A lone tryptophan, set in a loop beside strands that mix acidic and hydrophobic side chains, marked the binding site on the [ribosomal protein bS18]-alanine N-acetyltransferase of Nocardioides.

Target sequence: MSLRAYEASDLPALVALERDAFADDAWSADALAELVATEGRRLVVEERDGAVVGYVLTGLAGDFVDLLRIAVTPTARRGGVASRVLDAAVQAAAGDGADRMLLEVSEANTGAHAFYLRHGFAEIDRHAGYYRDGSTALVMMRELPTPERMDP

Starting minibinder, 93 residues: MYREIVEEFLEGKLPQKEVKKILAGMSQEEKEEFFEVLLEVGREKPSREAAKNMVDLFLFNADFKKFLEKKYGEKGTIKFYLELMRAVVPPER

The two are predicted to dock like this:
Amino acid sequence: MSLRAYEASDLPALVALERDAFADDAWSADALAELVATEGRRLVVEERDGAVVGYVLTGLAGDFVDLLRIAVTPTARRGGVASRVLDAAVQAAAGDGADRMLLEVSEANTGAHAFYLRHGFAEIDRHAGYYRDGSTALVMMRELPTPERMDP
Amino acid sequence: MYREIVEEFLEGKLPQKEVKKILAGMSQEEKEEFFEVLLEVGREKPSREAAKNMVDLFLFNADFKKFLEKKYGEKGTIKFYLELMRAVVPPER
């Protein structure tokens, strides 16, 4: 198990993971490449035995970080991958100087909602009709740690 | 007065570093006027490209972020950013 930064050579593996995890909602290769190429974007992968089993994509937006997606291959679920990539993103965001992280999650996705609650996120708003099917997005936020004795 | 430059920027015809250079030569009042035109054109001509360029400006230009915070408050600025990102992130089916 190894957490590491995205490399361009990972793109085919991420595309395959997206298809397996999200089916019709999967991001294309071009969308992933474009999103990660924007400055301020950070994509961390978890690798296991040479295979990518999960990732997190974030975007630094000044004093906060937007969590854009967490993805875990179905066969690796319930093994702590989502928690580990999220924790890595939280530490990286704090290291970048952000003081909070935000995300949007479908109100229908009770599993993800519970997961984010366990990780210190709280609901702060709602966007009715946010998704194409008309469902509501919950806007969730957590404060980020402020490192006291971190190396420069 | 800034409309033509703003249109070129939002259409992706003017690179971010050129906009930074133009803004660096402006007074605070001129910047605010530029940003008001930017918001106006963005509302009139919404597109994924315009949203991407506006997000990039938000990320790299502290004056634009401060302008938005002054105009909308902190919470409103976050909502503005999230609405832009809705256009940038691929739509769900």

Every structure described here, like every gain, loss or lack of change, was a computed estimate rather than a measurement. The binder met the target through helices 4, 5 and 6 and a C-terminal loop. Each mutant was made from, and compared with, the best design up to that point, called the parent. All replacements were in the binder.

## Mutant 1: Arg48

Changing arginine 48 to asparagine was computed to be neutral. Arg48, in helix 4, had formed a salt bridge with the target's Glu34, whereas the shorter, uncharged asparagine found no lasting partner. That bridge appeared dispensable, and the parent was kept.

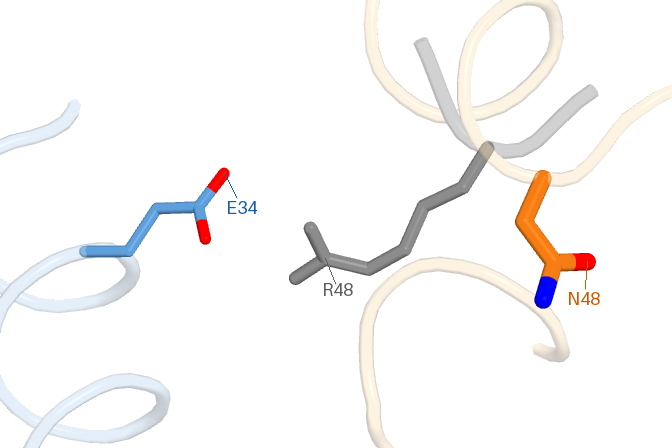
Arginine 48 to asparagine beside Glu34, with the old side chain in gray, the new one in orange and the target in blue. The close-ups each come from a single predicted structure, whose polar contacts are dashed; the text counts only contacts that most of the models share.

## Mutant 2: Leu82

The replacement of leucine 82 to arginine was computed to be unfavorable. Leu82, in helix 6, had rested against the target's Glu104 and His127. The mutant could not be placed reliably, but a long, charged side chain probably suited this packing position poorly, despite the nearby acid.

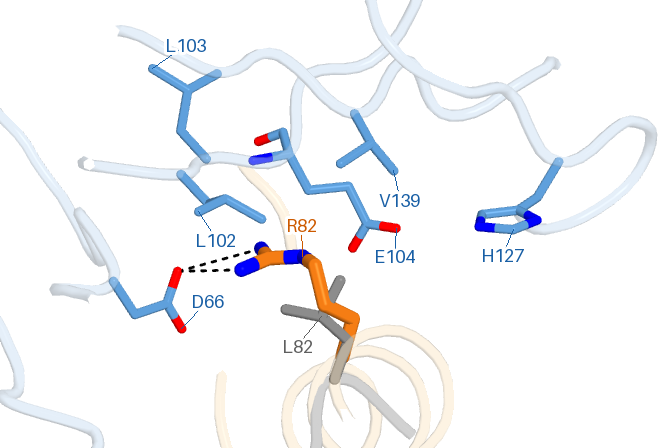
Leucine 82 to arginine among target residues Asp66, Leu102, Glu104, His127 and Val139.

## Mutant 3: Lys52

An unfavorable effect was computed for lysine 52 to tyrosine. From helix 4, the lysine had both lain against the target's Glu34 and paired with its charge. Tyrosine could not supply that charge, a plausible cause of the loss, although its own contacts remained uncertain.

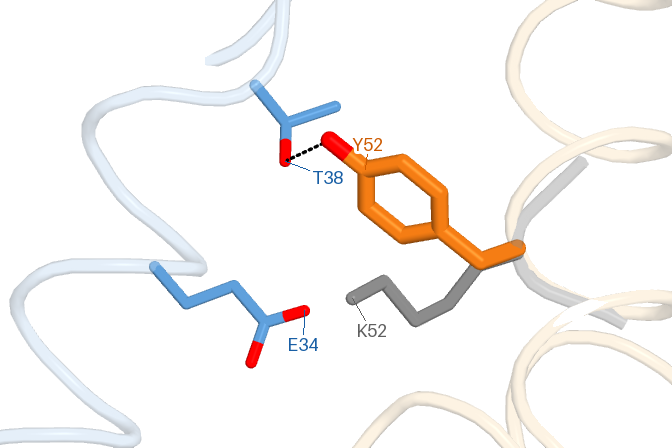
Lysine 52 to tyrosine near the target's Glu34 and Thr38.

## Mutant 4: Arg48, Lys52, Lys75 and Pro90

Arginine 48 to glutamate, lysine 52 to tyrosine, lysine 75 to valine and proline 90 to phenylalanine were together computed to be strongly unfavorable. Neither basic partner of the target's Glu34 remained, and one had become a potentially repulsive acid. Pro90, in the terminal loop, had sat against the target's Trp27 and Ala31, while Lys75, in helix 6, had only grazed its Ile124 and Asp125. No dependable complex emerged, and the loss could not be divided among the replacements.

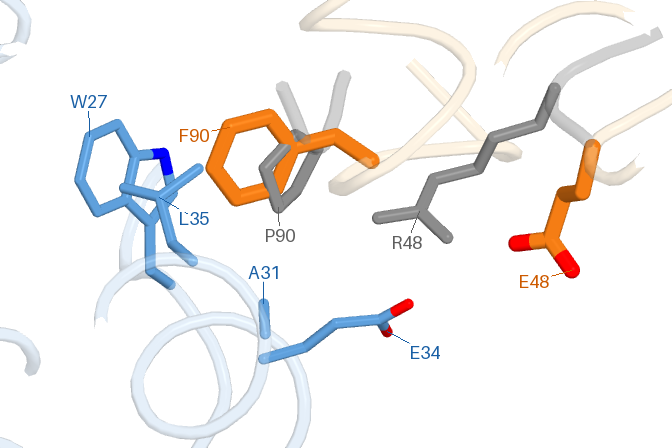
Proline 90 to phenylalanine and arginine 48 to glutamate, with target residues Trp27, Ala31, Glu34 and Leu35.

## Mutant 5: Arg86

Converting arginine 86 to tyrosine was computed to be unfavorable. This helix 6 arginine had hydrogen-bonded to the backbone of the target's Gly129 and Tyr130 and leaned on Tyr130. The mutant's position was unresolved, but a rigid ring was presumably a poor substitute for a flexible, positively charged hydrogen-bond donor.

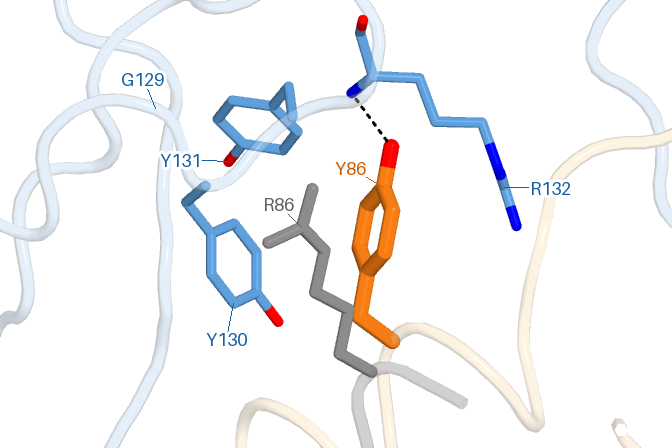
Arginine 86 to tyrosine beside the target's Gly129, Tyr130, Tyr131 and Arg132.

## Mutant 6: Lys79, Tyr81, Leu82 and Val89

Combining lysine 79 to glutamine, tyrosine 81 to leucine, leucine 82 to valine and valine 89 to alanine was computed to be highly unfavorable. Lys79 had lacked a stable contact, but Tyr81 and Leu82 had seated helix 6 on the target's strands, and Val89 in the loop had touched the target's Trp27. Shrinking these side chains together probably removed too much packing, though no trustworthy model showed how.

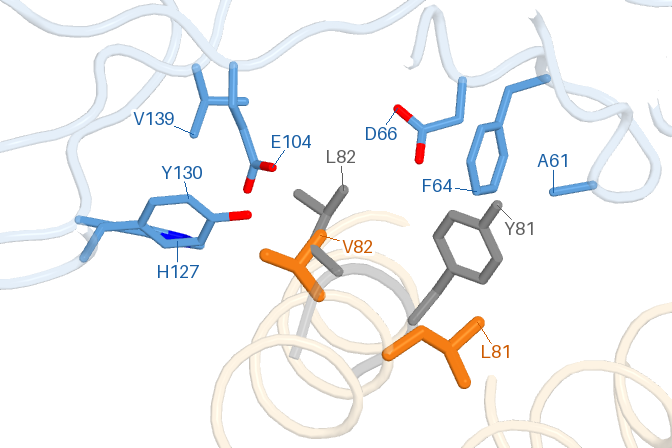
Tyrosine 81 to leucine and leucine 82 to valine, overlaid on the parent's pose, with target residues including Ala61, Phe64, Asp66, Glu104 and His127.

## Mutant 7: Phe60

Phenylalanine 60 to glutamine made no appreciable computed difference. Old and new side chains alike lay against the target's Glu39, suggesting that this helix 4 position did not need an aromatic ring. The replacement was not retained.

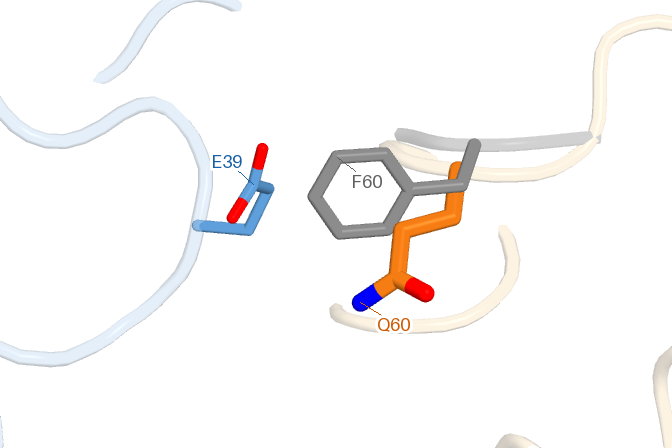
Phenylalanine 60 to glutamine next to the target's Glu39.

## Mutant 8: Lys79

For lysine 79 to histidine, the computed effect was neutral. Unlike the lysine, the histidine hydrogen-bonded to the target's Asp125 and nestled against it and His127. The binder's Lys75 and Glu83 also gained contacts there, while its Ile78 left the target's Phe64. The added contacts brought no net advantage, and the parent stood.

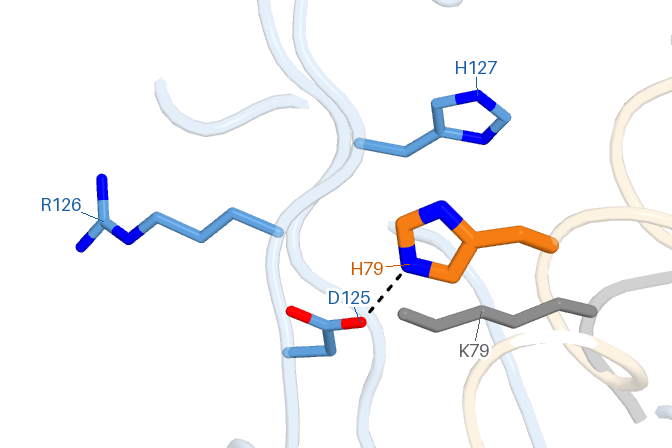
Lysine 79 to histidine with target residues Asp125, Arg126 and His127.

## Mutant 9: Lys79, Leu82, Arg86 and Arg93

A mutant carrying lysine 79 to alanine, leucine 82 to phenylalanine, arginine 86 to lysine and arginine 93 to tyrosine was computed to be about equal to the parent. Ala79 made little contact, but Phe82 extended the leucine's packing to the target's Leu102 and Leu103. Lys86 stayed against the target's Tyr130 without the hydrogen bonds to its backbone, and the terminal Tyr93 gave up a salt bridge to the target's Asp24. Gains and losses may have cancelled, and none of the replacements was kept.

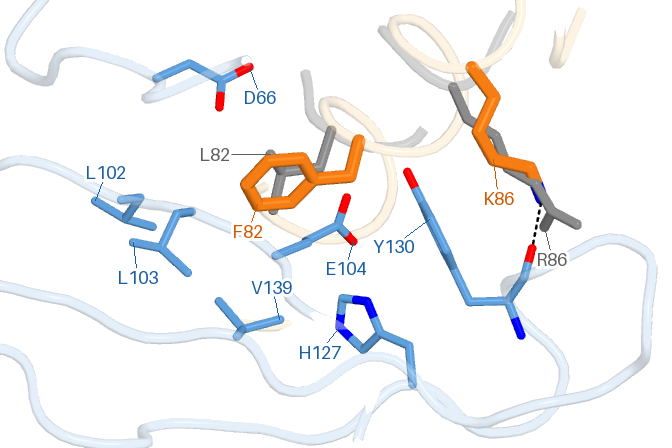
Leucine 82 to phenylalanine and arginine 86 to lysine, with target residues including Leu102, Leu103, Glu104, His127 and Tyr130.

## Mutant 10: Tyr81

On its own, tyrosine 81 to leucine was computed to be strongly unfavorable. The tyrosine had packed against the target's Ala61, Phe64 and Asp66 and hydrogen-bonded to Asp66. Leucine offered neither a ring nor a hydroxyl, and the mutant had no well-defined binding mode. This replacement could therefore have accounted for much of the loss in mutant 6.

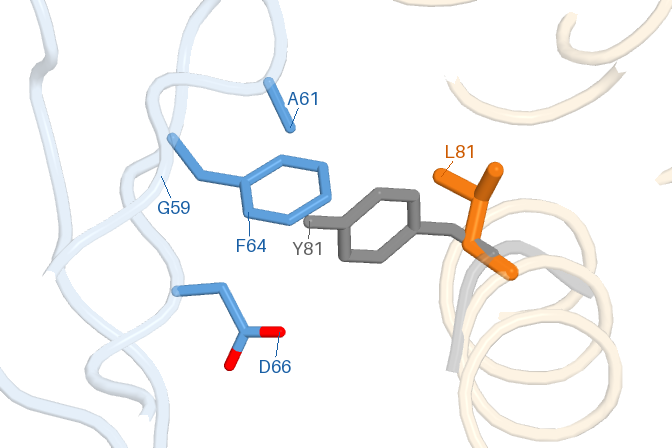
Tyrosine 81 to leucine, overlaid on the parent's pose, with the target's Gly59, Ala61, Phe64 and Asp66.

## Mutant 11: Phe58

Little change was computed for phenylalanine 58 to tyrosine. Phe58, in helix 4, had rested on the target's Ala61, whereas the tyrosine only brushed Ala61 and Phe64. The added hydroxyl found no evident partner, and phenylalanine stayed.

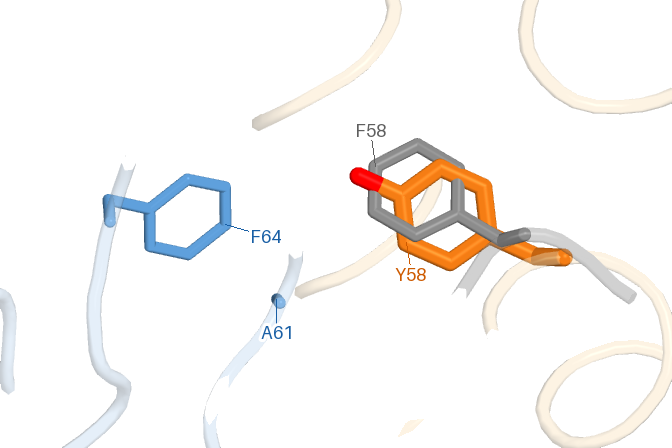
Phenylalanine 58 to tyrosine near the target's Ala61 and Phe64.

## Mutant 12: Glu92

Changing glutamate 92 to arginine was computed to be strongly favorable. The glutamate, in the terminal loop, had lain against the target's Tyr131, close to the like charge of its Asp25. Arginine instead formed salt bridges with the target's Asp66 and Glu104 and packed against Leu68, while its backbone hydrogen-bonded to Tyr131. The charge reversal probably both relieved a repulsion and tied the loop to the acidic strands. This mutant became the parent.

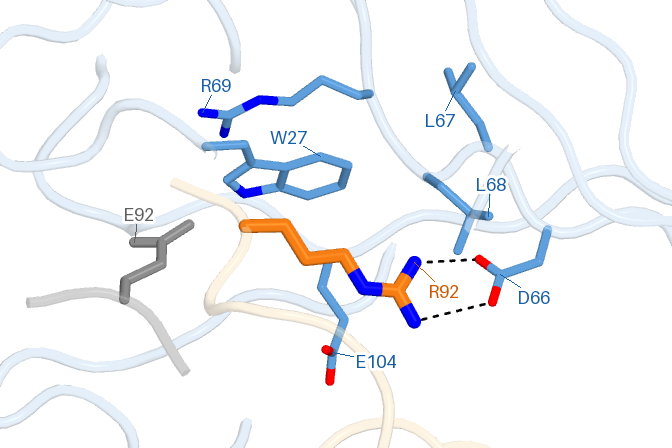
Glutamate 92 to arginine, with the old binder overlaid on the new pose, among target residues including Trp27, Asp66, Leu68 and Glu104.

## Mutant 13: Lys79

Lysine 79 to arginine was computed to be neutral. The arginine turned a glancing contact with the target's Asp125 into a salt bridge. As with histidine at this position, engaging Asp125 seemed to be worth little, and the parent was unchanged.

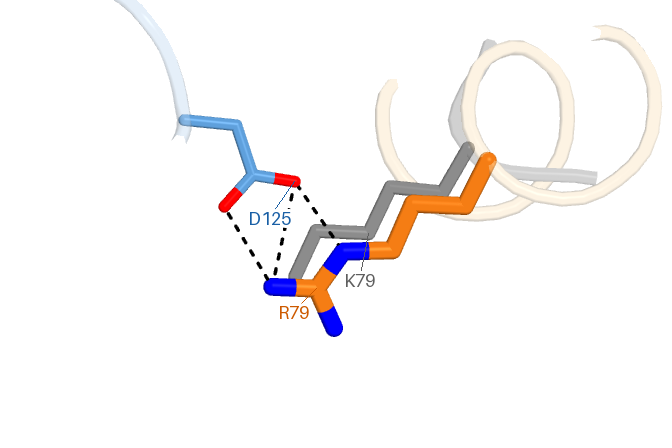
Lysine 79 to arginine beside the target's Asp125.

## Mutant 14: Arg48, Lys52, Lys75 and Pro90

With arginine 48 to asparagine, lysine 52 to tyrosine, lysine 75 to asparagine and proline 90 to valine, the computed result was very unfavorable. Like mutant 4, this one lacked both the positive charges facing the target's Glu34 and the proline against its Trp27, and it could not be positioned with confidence. In the starting design, Asn48 alone had been neutral and Tyr52 alone unfavorable. The larger loss might have come from abandoning Glu34 altogether or from the other replacements.

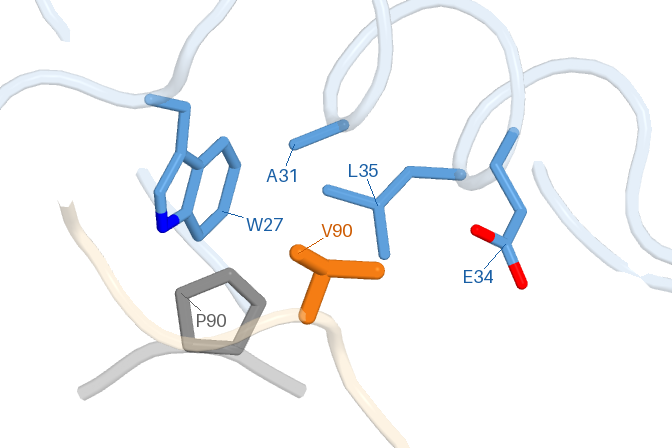
Proline 90 to valine with target residues Trp27, Ala31, Glu34 and Leu35.

## Mutant 15: Leu82

Shortening leucine 82 to valine was computed to be unfavorable. In this parent the leucine had touched the target's Glu104 and Val139. Valine kept Glu104 but met His127 in place of Val139, and the binder's Arg86 lost its packing against His127. The shorter side chain probably could not reach the hydrophobic part of the surface.

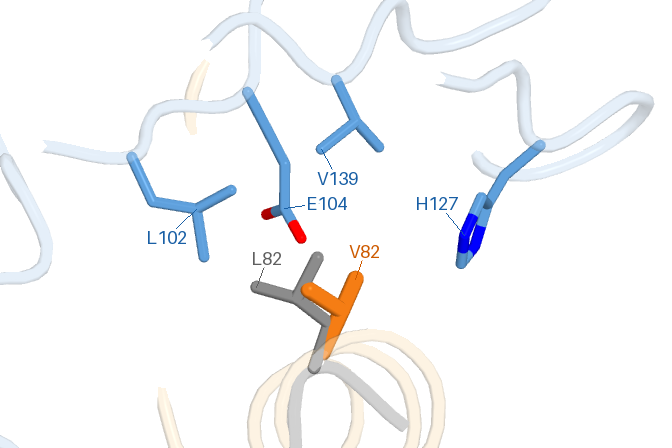
Leucine 82 to valine among the target's Leu102, Glu104, His127 and Val139.

## Mutant 16: Leu59

Shortening leucine 59 to alanine was computed to be highly favorable. The leucine, in helix 4, had pressed against the target's Ala61. With alanine there, the binder's backbone hydrogen-bonded directly to the backbone of the target's Gly62. The binder's Phe60 and Tyr81 also gained packing against the target's Leu60 and Leu102, respectively. The bulkier leucine had apparently held the two chains apart. Ala59 joined Arg92 in the new parent.

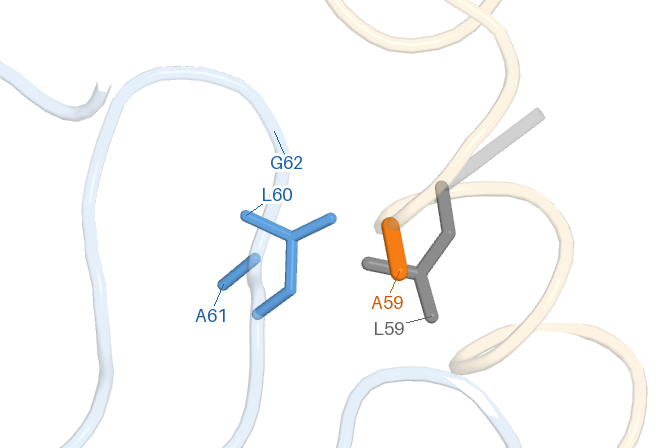
Leucine 59 to alanine beside the target's Leu60, Ala61 and Gly62.

## Mutant 17: Asp56, Ala59, Glu69 and Lys79

Aspartate 56 to tryptophan, alanine 59 to serine, glutamate 69 to lysine and lysine 79 to arginine were jointly computed to be favorable. In helix 4, where Asp56 had scarcely reached the target's Thr38, Trp56 hydrogen-bonded to its Glu39. Ser59, still small, preserved the backbone link to the target's Gly62 and added a hydrogen bond to the backbone of Leu60.

In helix 5, Lys69 exchanged a like-charge encounter with the target's Asp63 for a salt bridge, though it now lay near the target's positive Arg100. Arg79 paired with the target's Asp125, as it had without benefit in mutant 13. No single replacement could be credited, and all four were carried forward.

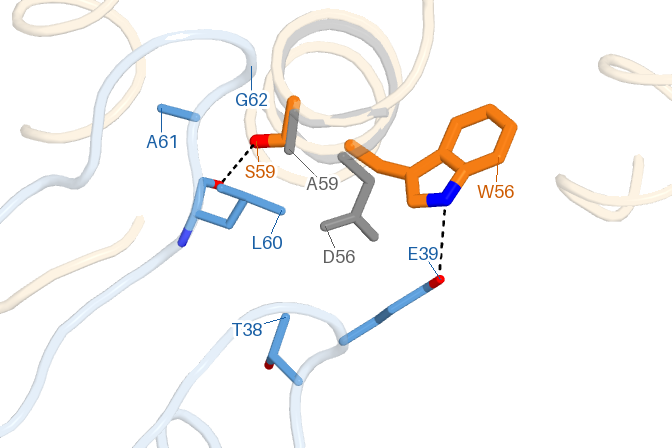
Alanine 59 to serine and aspartate 56 to tryptophan, with target residues Thr38, Glu39, Leu60, Ala61 and Gly62.

## Mutant 18: Pro91

The computed effect of proline 91 to leucine was neutral. This loop position kept its backbone hydrogen bond to the target's Trp27, and the leucine added packing against the target's Tyr130 and Tyr131. The contacts did not explain why this brought no gain, and proline was retained.

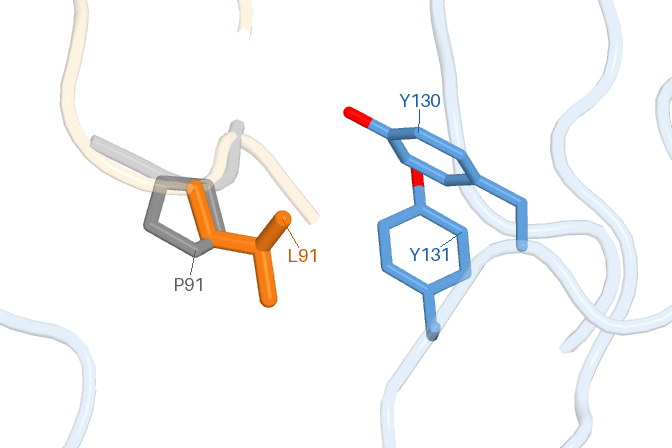
Proline 91 to leucine near the target's Tyr130 and Tyr131.

## What the target preferred

The best design was mutant 17, computed to be far more favorable than the start, with a confidently predicted interface. It differed from the starting binder by Trp56, Ser59, Lys69, Arg79 and Arg92.

Final sequence: MYREIVEEFLEGKLPQKEVKKILAGMSQEEKEEFFEVLLEVGREKPSREAAKNMVWLFSFNADFKKFLKKKYGEKGTIRFYLELMRAVVPPRR

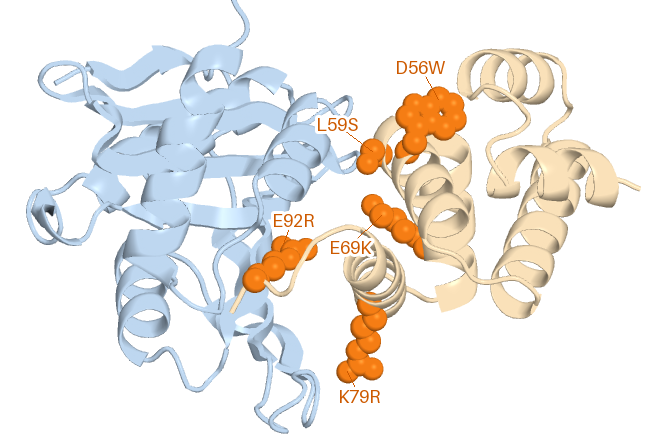
The whole final complex, with the target in pale blue, the binder in pale orange and the side chains that differ from the start as orange spheres.

The predictions favored a binder anchored by helix 6. Position 81 called for tyrosine, with its ring against the target's Ala61 and Phe64 and its hydroxyl at Asp66. Position 82 suited a sizeable hydrophobic residue, either leucine or, in one combination, phenylalanine. Position 86 suited a long, basic side chain beside the target's Tyr130. Around this anchor, the predictions favored positive charge facing particular target acids: Arg92 toward Asp66 and Glu104, Lys52 toward Glu34, and possibly Lys69 toward Asp63. At position 59 they favored a small residue that let the backbone approach the target's Gly62.

The choices to avoid, by the same predictions, were glutamate at binder position 92, leucine at 59 or 81, arginine or valine at 82, and tyrosine at 52 or 86. The single replacements tried at 48, 58, 60, 79 and 91 mattered little, even when they added a salt bridge or new packing.